The starting design is a 90-residue minibinder that lays a set of strands against a carbonic anhydrase from Nitrosospira. All structures and binding effects described here come from computation, and none has been measured in a laboratory.

Target sequence: MGQNPYATILSCSDSRVSPEFCFDEQRGDLFVARVAGNYLTTDFVATLEYAAVVLHTPLIMVLGHQACGAVRAAINAVDNHEQFPGHIQSIASALAPAVRAAKNMPGDRFDNVVRMNVIRTVEKLRKQPPVLSKLVAERKLMVAGGVYNLTTGKVDQVA

Starting binder sequence: GRHNLPPRLVYFPSLDEDSDDSLFVVPGARPDENGNRRVKFIILRDFSNGEGDMEMYDVPDDELKDHLDYLKERYKDYGFDLELEDFEDQ

In silico complex, binder last:
Amino acid sequence: MGQNPYATILSCSDSRVSPEFCFDEQRGDLFVARVAGNYLTTDFVATLEYAAVVLHTPLIMVLGHQACGAVRAAINAVDNHEQFPGHIQSIASALAPAVRAAKNMPGDRFDNVVRMNVIRTVEKLRKQPPVLSKLVAERKLMVAGGVYNLTTGKVDQVA
Amino acid sequence: GRHNLPPRLVYFPSLDEDSDDSLFVVPGARPDENGNRRVKFIILRDFSNGEGDMEMYDVPDDELKDHLDYLKERYKDYGFDLELEDFEDQ
């Protein structure tokens, strides 16, 4: 009848990434919010708060993935000043801080931005007033982040 | 039944000086391929250097007592408080 998920997943809308498949779960195990680029808006914060407060779900997992198209778009916007039509520009703009923050990381730039976007999103949620930050401080909620590897099928924790 | 029991966050300050461990227990995890009931455990380690580590696994009912004994020993200084009876509440 009712749902009782153990975790809420904020993941990308990419058709290759299904949170239930990534975590080997079934109907009712996860509460899921998806947006291209797994970033936050007011509506997604509200969705995560609902799961934490109303459903008492004790875990939020921010789930990025290898080869994220939204991350690539954001890199092009920052590095090459590319503009995107309509509201697609909002996605690139939302991810741009992660692109800038990853500028000096060693290794593959694309992979680094994917990881940085997850890390920054986790930190933002841990500090998100008035609900999530309080639950985290009271040790009633944990926020973590991972990156799904499309080749291996594994989730690597990054936050 | 046990599948109606809520997930529980069991928090530990640290296994060593550089990490905090968080343990999540899901009593109503999906049965295995033979229909045996299982409990899901998730351990998140948050290291002071900013790195994390996640371990997620399922324990069949007939191994649960031994696993709880293992966790009790591993976390003995941190007040681990899950007992087999916590999974039979009805």
């Amino acid at each position: 009848m009712g749902q009782n998920p153990y975790a809420t997943i904020l993941s990308c809308s990419d058709s290759r990434v299904s949170p239930e498949f990534c975590f080997d779960e079934q109907r009712g195990d996860l509460f899921v919010a998806r947006v291209a680029g797994n970033y936050l808006t007011t509506d997604f914060v509200a969705t995560l708060e609902y799961a934490a407060v109303v459903l008492h779900t004790p875990l939020i997992m921010v789930l990025g993935h290898q080869a994220c198209g939204a991350v690539r778009a954001a890199i092009n916007a920052v590095d090459n000043h590319e503009q995107f039509p309509g509201h697609i520009q909002s996605i690139a703009s939302a991810l741009a801080p992660a692109v800038r923050a990853a500028k000096n990381m060693p290794g593959d730039r694309f992979d680094n931005v994917v990881r940085m976007n997850v890390i920054r999103t986790v930190e933002k949620l841990r500090k998100q007033p008035p609900v999530l930050s309080k639950l985290v401080a009271e040790r009633k909620l944990m926020v973590a982040g991972g990156v799904y590897n499309l080749t291996t099928g594994k989730v690597d924790q990054v936050a | 039944g046990r599948h109606n029991l809520p997930p529980r966050l069991v928090y530990f300050p640290s296994l060593d000086e550089d990490s905090d461990d968080s343990l999540f227990v899901v009593p109503g995890a999906r049965p295995d391929e033979n229909g045996n009931r299982r409990v899901k455990f998730i351990i998140l380690r948050d290291f002071s250097n900013g790195e994390g580590d996640m371990e997620m696994y399922d324990v069949p009912d007939d191994e649960l007592k031994d696993h709880l004994d293992y966790l009790k020993e591993r976390y003995k200084d941190y007040g681990f408080d899950l007992e087999l009876e916590d999974f039979e509440d009805q």

The target offers a largely nonpolar surface, with Y6 and P58 in loops, F23 in a helix, and L59 and V155 in strands. Binder residues P7, V26, K40 and I42 gather around target Y6, with P7 also reaching P58. The binder's F24 covers P58 and L59, L44 rests on L59, and M54 and M56 lie against F23, with M54 extending to V155. Among the polar residues, binder K40 and R30 form salt bridges with target E25 and D24 respectively, and binder Y11 leans on target R139. Each mutant is made from, and compared with, the best design so far, called the working design. Mutations are always in the binder.

L9E with D53L vs. the working design: the predicted advantage goes to the working design. L9, on the first strand, had grazed target P58 and the stretch from R139 to L141, while D53, on the fourth, had just reached Q157. The mutant cannot be placed reliably on the target. A charge beside nonpolar P58 and L141 may be costly, but the two mutations cannot be separated.

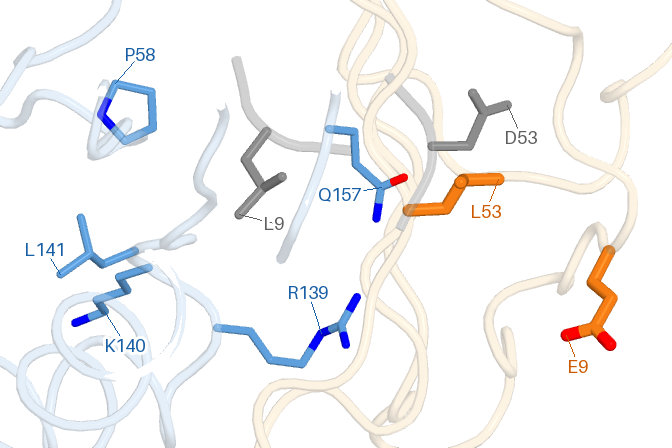
L9E and D53L near target P58, R139, K140, L141 and Q157, with old side chains in gray, new ones in orange and target residues in blue. Only one of the repeated predictions is pictured each time, with dashes for its possible hydrogen bonds; only those that persist from model to model count as bonds in the text.

As a result of F24L and I42E, much predicted affinity is lost, and the model settles on no trustworthy binding mode. F24 had covered target P58 and L59, and I42 had rested on Y6. Leucine offers less surface than phenylalanine, and glutamate brings a charge that is expensive to bury, so both could weaken this nonpolar patch.

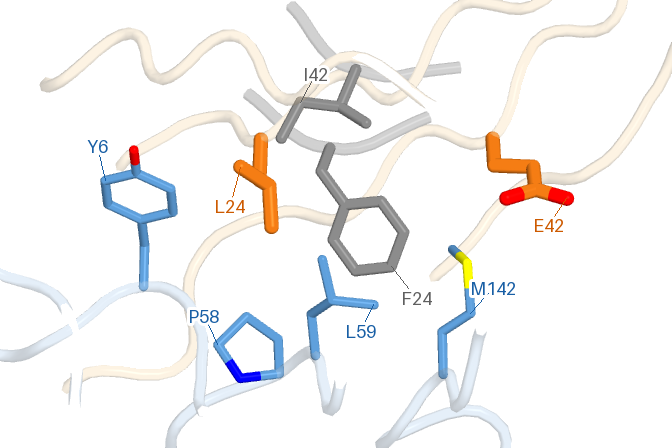
F24L and I42E beside target Y6, P58, L59 and M142.

What F24S and M54I produce is weaker predicted binding, again with an uncertain placement. Serine gives up the ring that met target P58 and L59. Isoleucine stays hydrophobic, but it is shorter than methionine and branches near the backbone, so it may not span target F23 and V155 as M54 does.

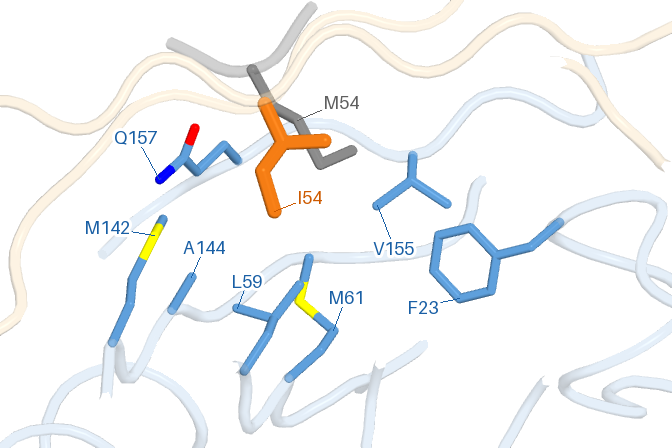
M54I among target F23, L59, M61, M142, V155 and Q157.

The predicted call on M54H with M56I is that it reduces binding. Both methionines sit on the fourth strand and had lain against target F23. No dependable complex emerges, so the new contacts are unknown. Flexible methionines may fit around that ring better than a polar histidine paired with a stiffer isoleucine.

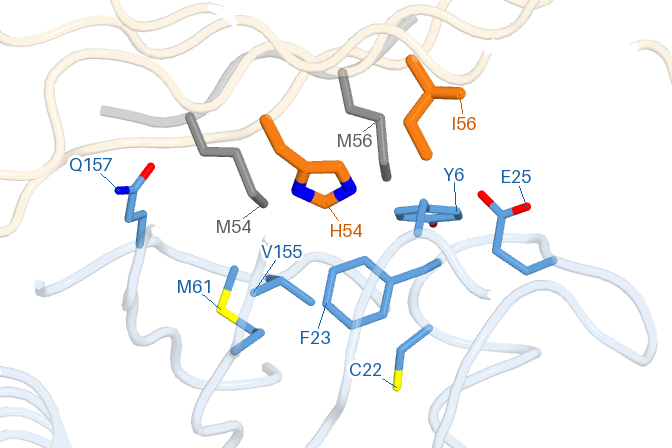
M54H and M56I near target Y6, F23, E25, M61 and V155.

Setting L5H, S22P, V26R and K40P against the working design, the prediction favors the working design by a wide margin. L5 and S22 had only brushed target N4 and M142 respectively, whereas V26 and K40 both met Y6, and K40 paired with E25. That salt bridge is no longer possible, and prolines in the second and third strands could disrupt the binder's own backbone hydrogen bonding. The mutant's position is unresolved.

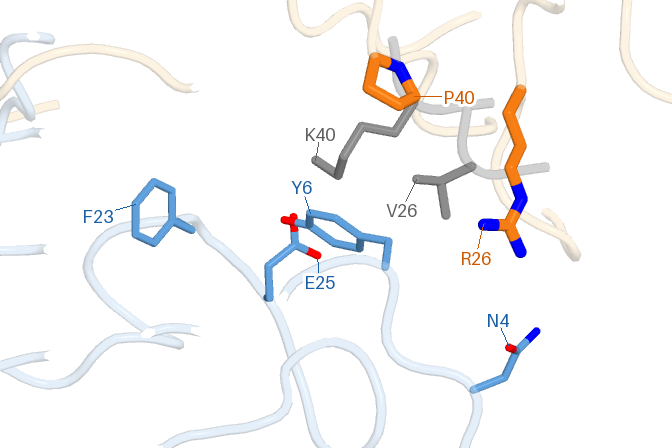
V26R and K40P near target N4, Y6, F23 and E25, with the mutant laid onto the earlier design's pose.

With L9P, Y11R, S22T and L44H, predicted affinity is lost and no convincing pose remains. L9 and S22 had made only light contact, but Y11 had leaned on target R139 and L44 on L59. A proline within a strand, an arginine facing an arginine and a polar ring against a leucine are all plausible liabilities. The starting design remains the working design.

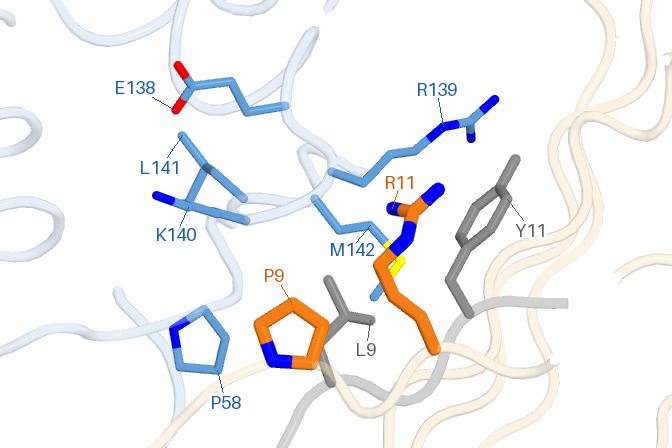
L9P and Y11R near target P58, R139, K140, L141 and M142.

E33K and I42V together produce much tighter predicted binding. Loop residue 33, formerly without a steady contact, now just reaches target Q26, and V42 rests on Y6 as the isoleucine did. Elsewhere, binder M56 gains contact with Y6, while F24 leaves P58 and L59 and V26 loosens from Y6. These changes do not explain so large a gain, and neither mutation can take the credit alone. The mutant becomes the working design, in which F24 lies against target M142.

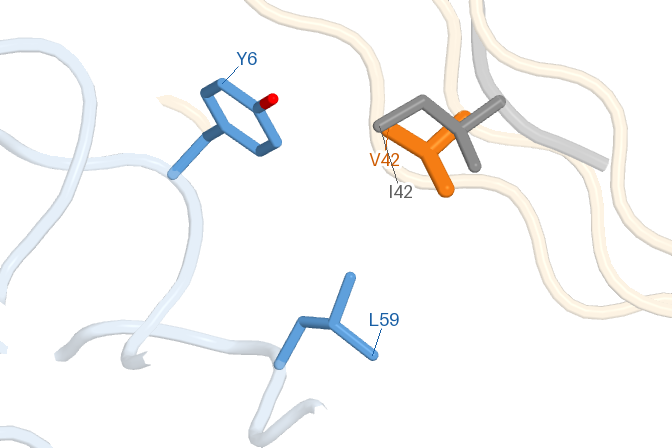
I42V beside target Y6 and L59.

Next come L9A, R30L, D32K and E51M, which are predicted to reduce binding sharply. L9 had by now nestled against target R139 through M142, and the small alanine meets only P58. R30L removes salt bridges to target E25 and D29, and E51M removes one to R115. Position 32 has no steady contact either way. The binder shifts: R8 hydrogen-bonds to target N4 and the P5 backbone, and V26 returns to Y6, but P7 leaves Y6 and P58. The new contacts apparently cannot make up for the lost packing and charge pairs.

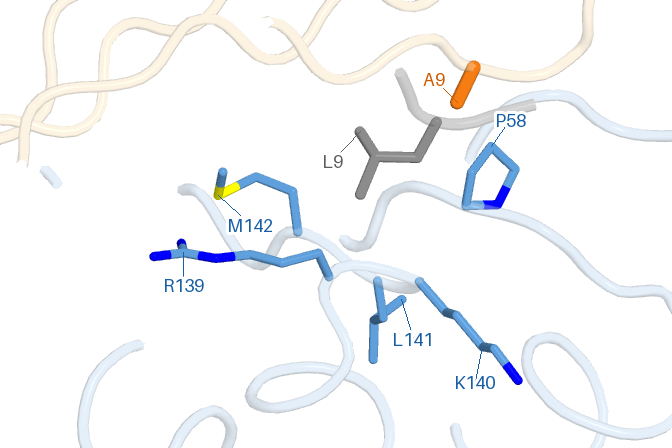
L9A beside target P58 and R139 through M142.

F24L with D53F vs. the working design: the working design is predicted to bind better. Where F24 lay on target M142, L24 meets P58 and L59 instead. F53 only skims Q157, as the aspartate did, so its ring adds little to the interface. Losing the aromatic contact with M142 is one possible cost.

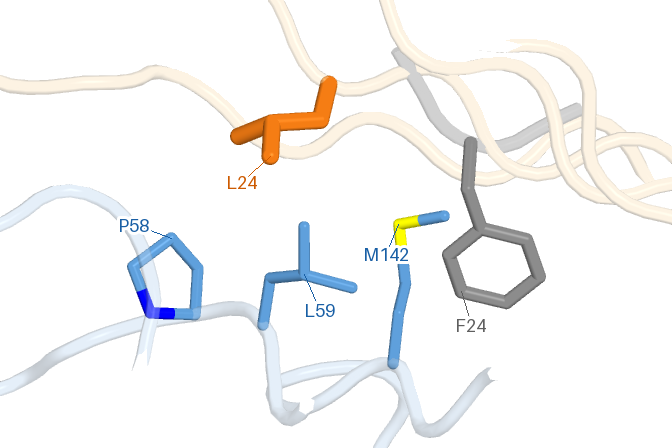
F24L near target P58, L59 and M142, with the old binder laid onto the new pose.

V26R and K40S bring a large loss of predicted affinity and leave the binder without a credible placement. V26 had lightly touched target Y6 and P58, while K40 lay along Y6 and paired with E25. Serine can replace neither the lysine's long chain nor its charge, and arginine may be too bulky at 26. Changing these two positions together thus fares badly even without a proline.

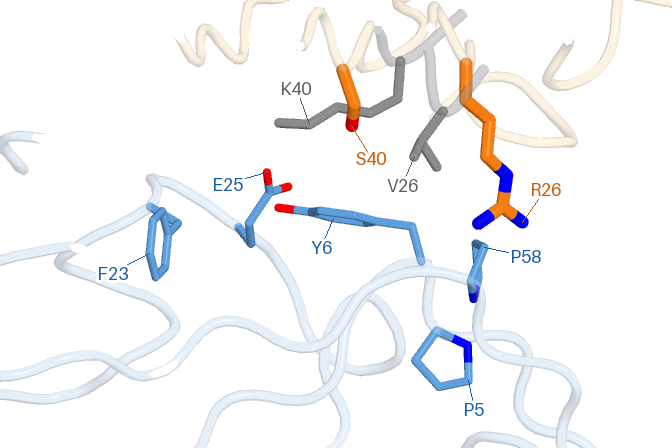
V26R and K40S near target P5, Y6, F23, E25 and P58, with the mutant laid onto the earlier design's pose.

What Y11R and F47K produce is essentially unaltered predicted binding. R11 still lies against target R139, but trades the tyrosine's hydrogen bond for a close approach of like charges. K47 gives up the phenylalanine's contacts with target M142, Q157 and A159. Binder L44 gains Q157, while M54 loses M61 and M56 loses Y6. The contacts would suggest a loss and do not account for the tie. Neither mutation is kept.

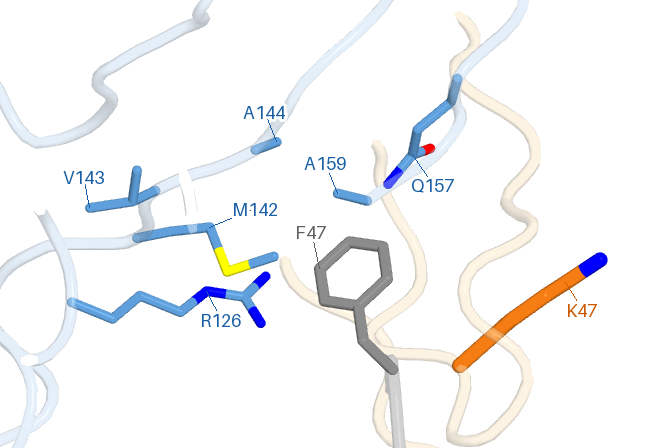
F47K near target R126, M142, A144, Q157 and A159.

For P27I with E85S, the predicted call is enhanced binding. Neither position holds a steady target contact before or after. However, binder V26 now sits against target P58 and L59, and P7 reaches N4. Replacing proline restores a backbone NH to the second strand and may help its neighbor V26 settle, though E85S, in a loop, could also contribute. Both are carried into the working design.

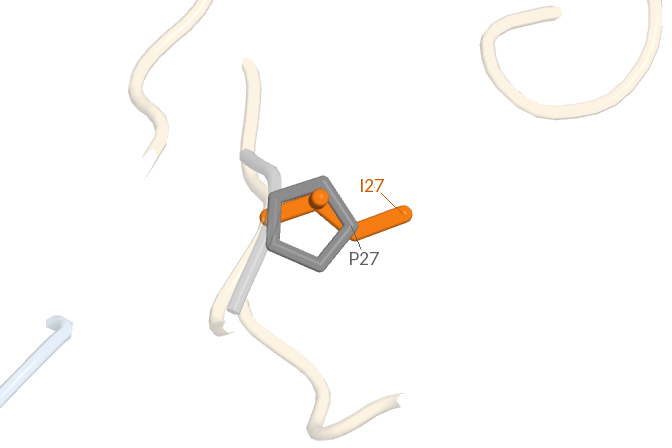
P27I, with no target residue close enough to be drawn.

Between the F24N, M56H mutant and the working design, the computed advantage lies with the working design. N24 still meets target M142 and H56 still meets F23. Binder R30 gains hydrogen bonds to the backbone of target N4 and G28, and the backbone hydrogen bond to Q157 passes from binder R45 to D53. Since the partners at 24 and 56 are unchanged, the likely cost is putting polar groups against nonpolar side chains.

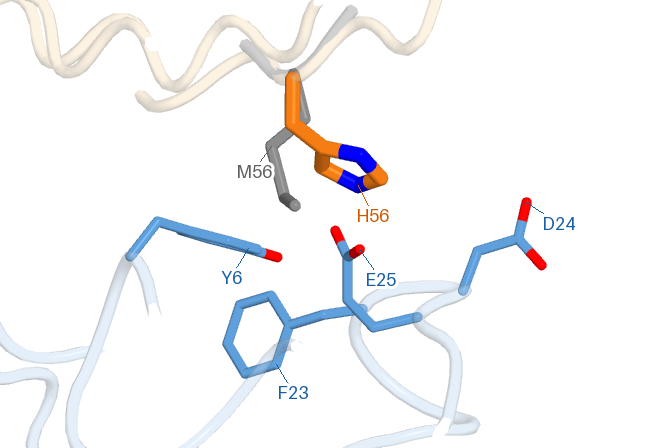
M56H beside target Y6, F23, D24 and E25.

Under F24L and F47H, predicted affinity falls. L24 keeps the contact with target M142, and position 47 has no steady partner in either the working design or the mutant. The contacts therefore explain little. Leucine may cover the methionine less well than a ring does, which would fit the other losses involving F24, but an effect of H47 cannot be excluded.

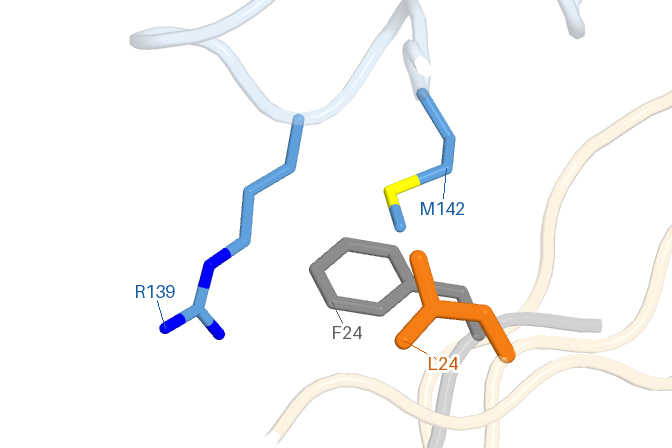
F24L beside target R139 and M142.

R45E and M56I leave predicted binding about where it was. E45 loses the arginine's backbone hydrogen bond to target Q157, but binder D53 makes one instead, and R30 bonds to the target G28 backbone. I56 only grazes Y6, F23 and E25, where methionine rested firmly on F23. Isoleucine seems tolerable at 56 in this setting, with M54 intact. The working design is unchanged.

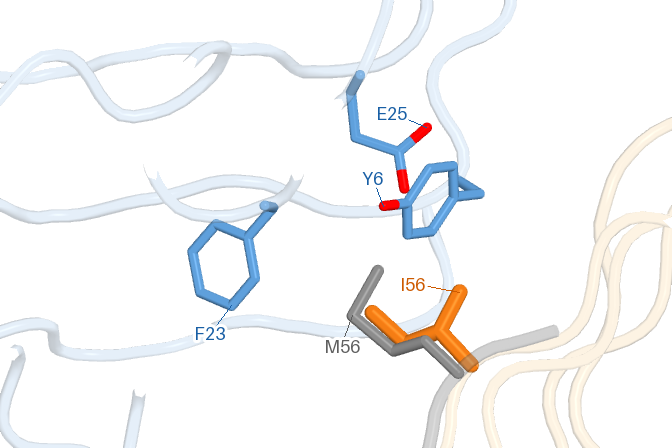
M56I near target Y6, F23 and E25.

The call on L9Y, L44W, R45S and F47M is a large predicted reduction in binding. Y9 keeps target K140 and M142 but exchanges L141 for R139. W44 abandons L59 for M142, A144, Q157 and A159. S45 loses the backbone bond to Q157, which D53 takes up, and M47 finds no steady partner. Although binder R30 gains a bond to the target N4 backbone, V26 comes off L59 and M54 comes off both F23 and V155. The larger rings may be propping the binder away from these nonpolar residues.

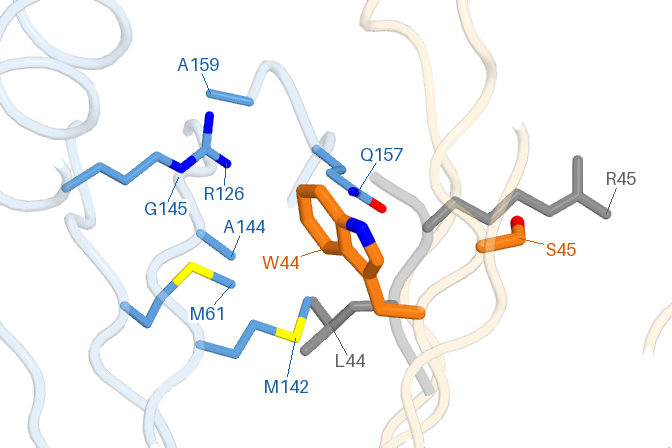
L44W and R45S near target M61, R126, M142, A144, Q157 and A159.

N36E, V42I, D46Q and F47D vs. the working design: a predicted tie. I42 reaches target F23 and L59 as well as Y6. Where D46 had only brushed target R126, Q46 hydrogen-bonds to it and to the A159 backbone, and lies against M142. Positions 36 and 47 stay without steady contacts. Binder R30 and K40 also gain contacts, but V26 loses P58, L44 moves from L59 to M142, and R45 loses its bond to Q157. Gains and losses seem to cancel, and the mutant is not kept.

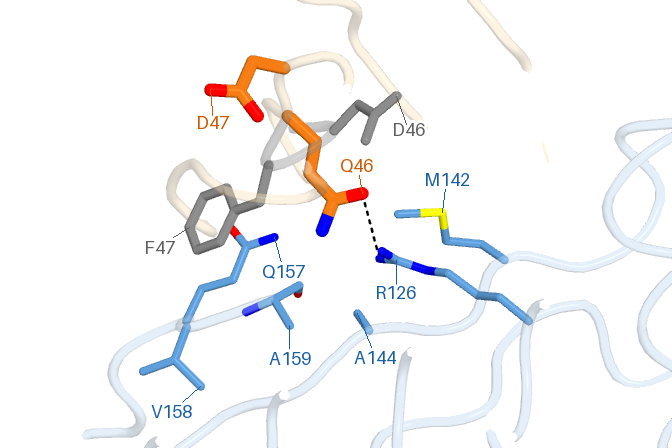
D46Q and F47D near target R126, M142, Q157, V158 and A159.

As a result of N36E, V42I, D46M and D53E, predicted affinity is gained. M46 sets a nonpolar chain against target M142, and I42 moves from Y6 to L59. E53 makes the backbone hydrogen bond to Q157 that R45 gives up, while E36 has no steady contact. Binder R30 now lies on target Y6 and hydrogen-bonds to it and to the N4 backbone. The previous mutant shared N36E and V42I and only tied, which points toward M46, E53 or the retained F47 without singling one out. All four mutations are kept.

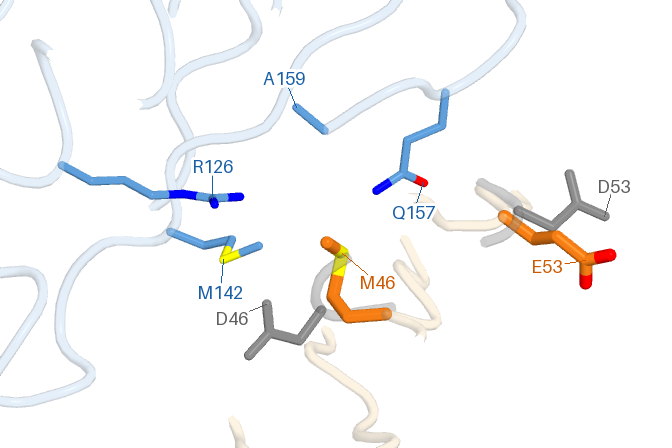
D46M and D53E near target R126, M142, Q157 and A159.

This mutant is the best design overall, with a confidently modelled interface and far better predicted binding than the start. It carries P27I, E33K, N36E, D46M, D53E and E85S, and position 42 has returned to isoleucine.

Final binder sequence: GRHNLPPRLVYFPSLDEDSDDSLFVVIGARPDKNGERRVKFIILRMFSNGEGEMEMYDVPDDELKDHLDYLKERYKDYGFDLELSDFEDQ

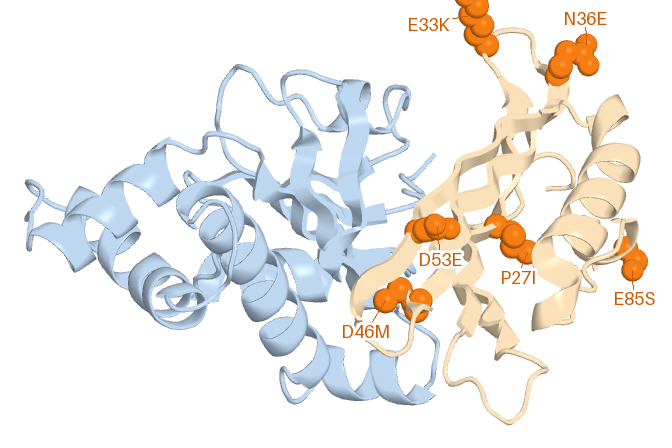
The whole final complex, with the target in pale blue, the binder in pale orange and the side chains that differ from the start as orange spheres.

For this target, the predictions favor broad nonpolar coverage with well-placed charges around it. Target P58 and L59 are covered by compact hydrophobic side chains at binder positions 7, 26, 42 and 44, with either valine or isoleucine serving at 42. Target M142 is met by leucine at 9, phenylalanine at 24 and methionine at 46. Target F23 and V155 suit a flexible methionine at 54, supported by a nonpolar residue at 56. Binder R30 and K40 do two jobs, lying against target Y6 while pairing with D29 and E25 respectively. Binder E51 pairs with target R115, and the backbone at 53 and 54 hydrogen-bonds to Q157.

Binder positions 11, 45 and 47 appear more forgiving, and positions with no steady contact, such as 27, are still worth varying. The predictions disfavor replacing L9, F24 or M54, removing the salt bridges, introducing prolines into strands, putting a charge at 26 or 42, and placing a polar or oversized ring at 44. Each of these was tried only alongside other mutations, so they are best read as tendencies.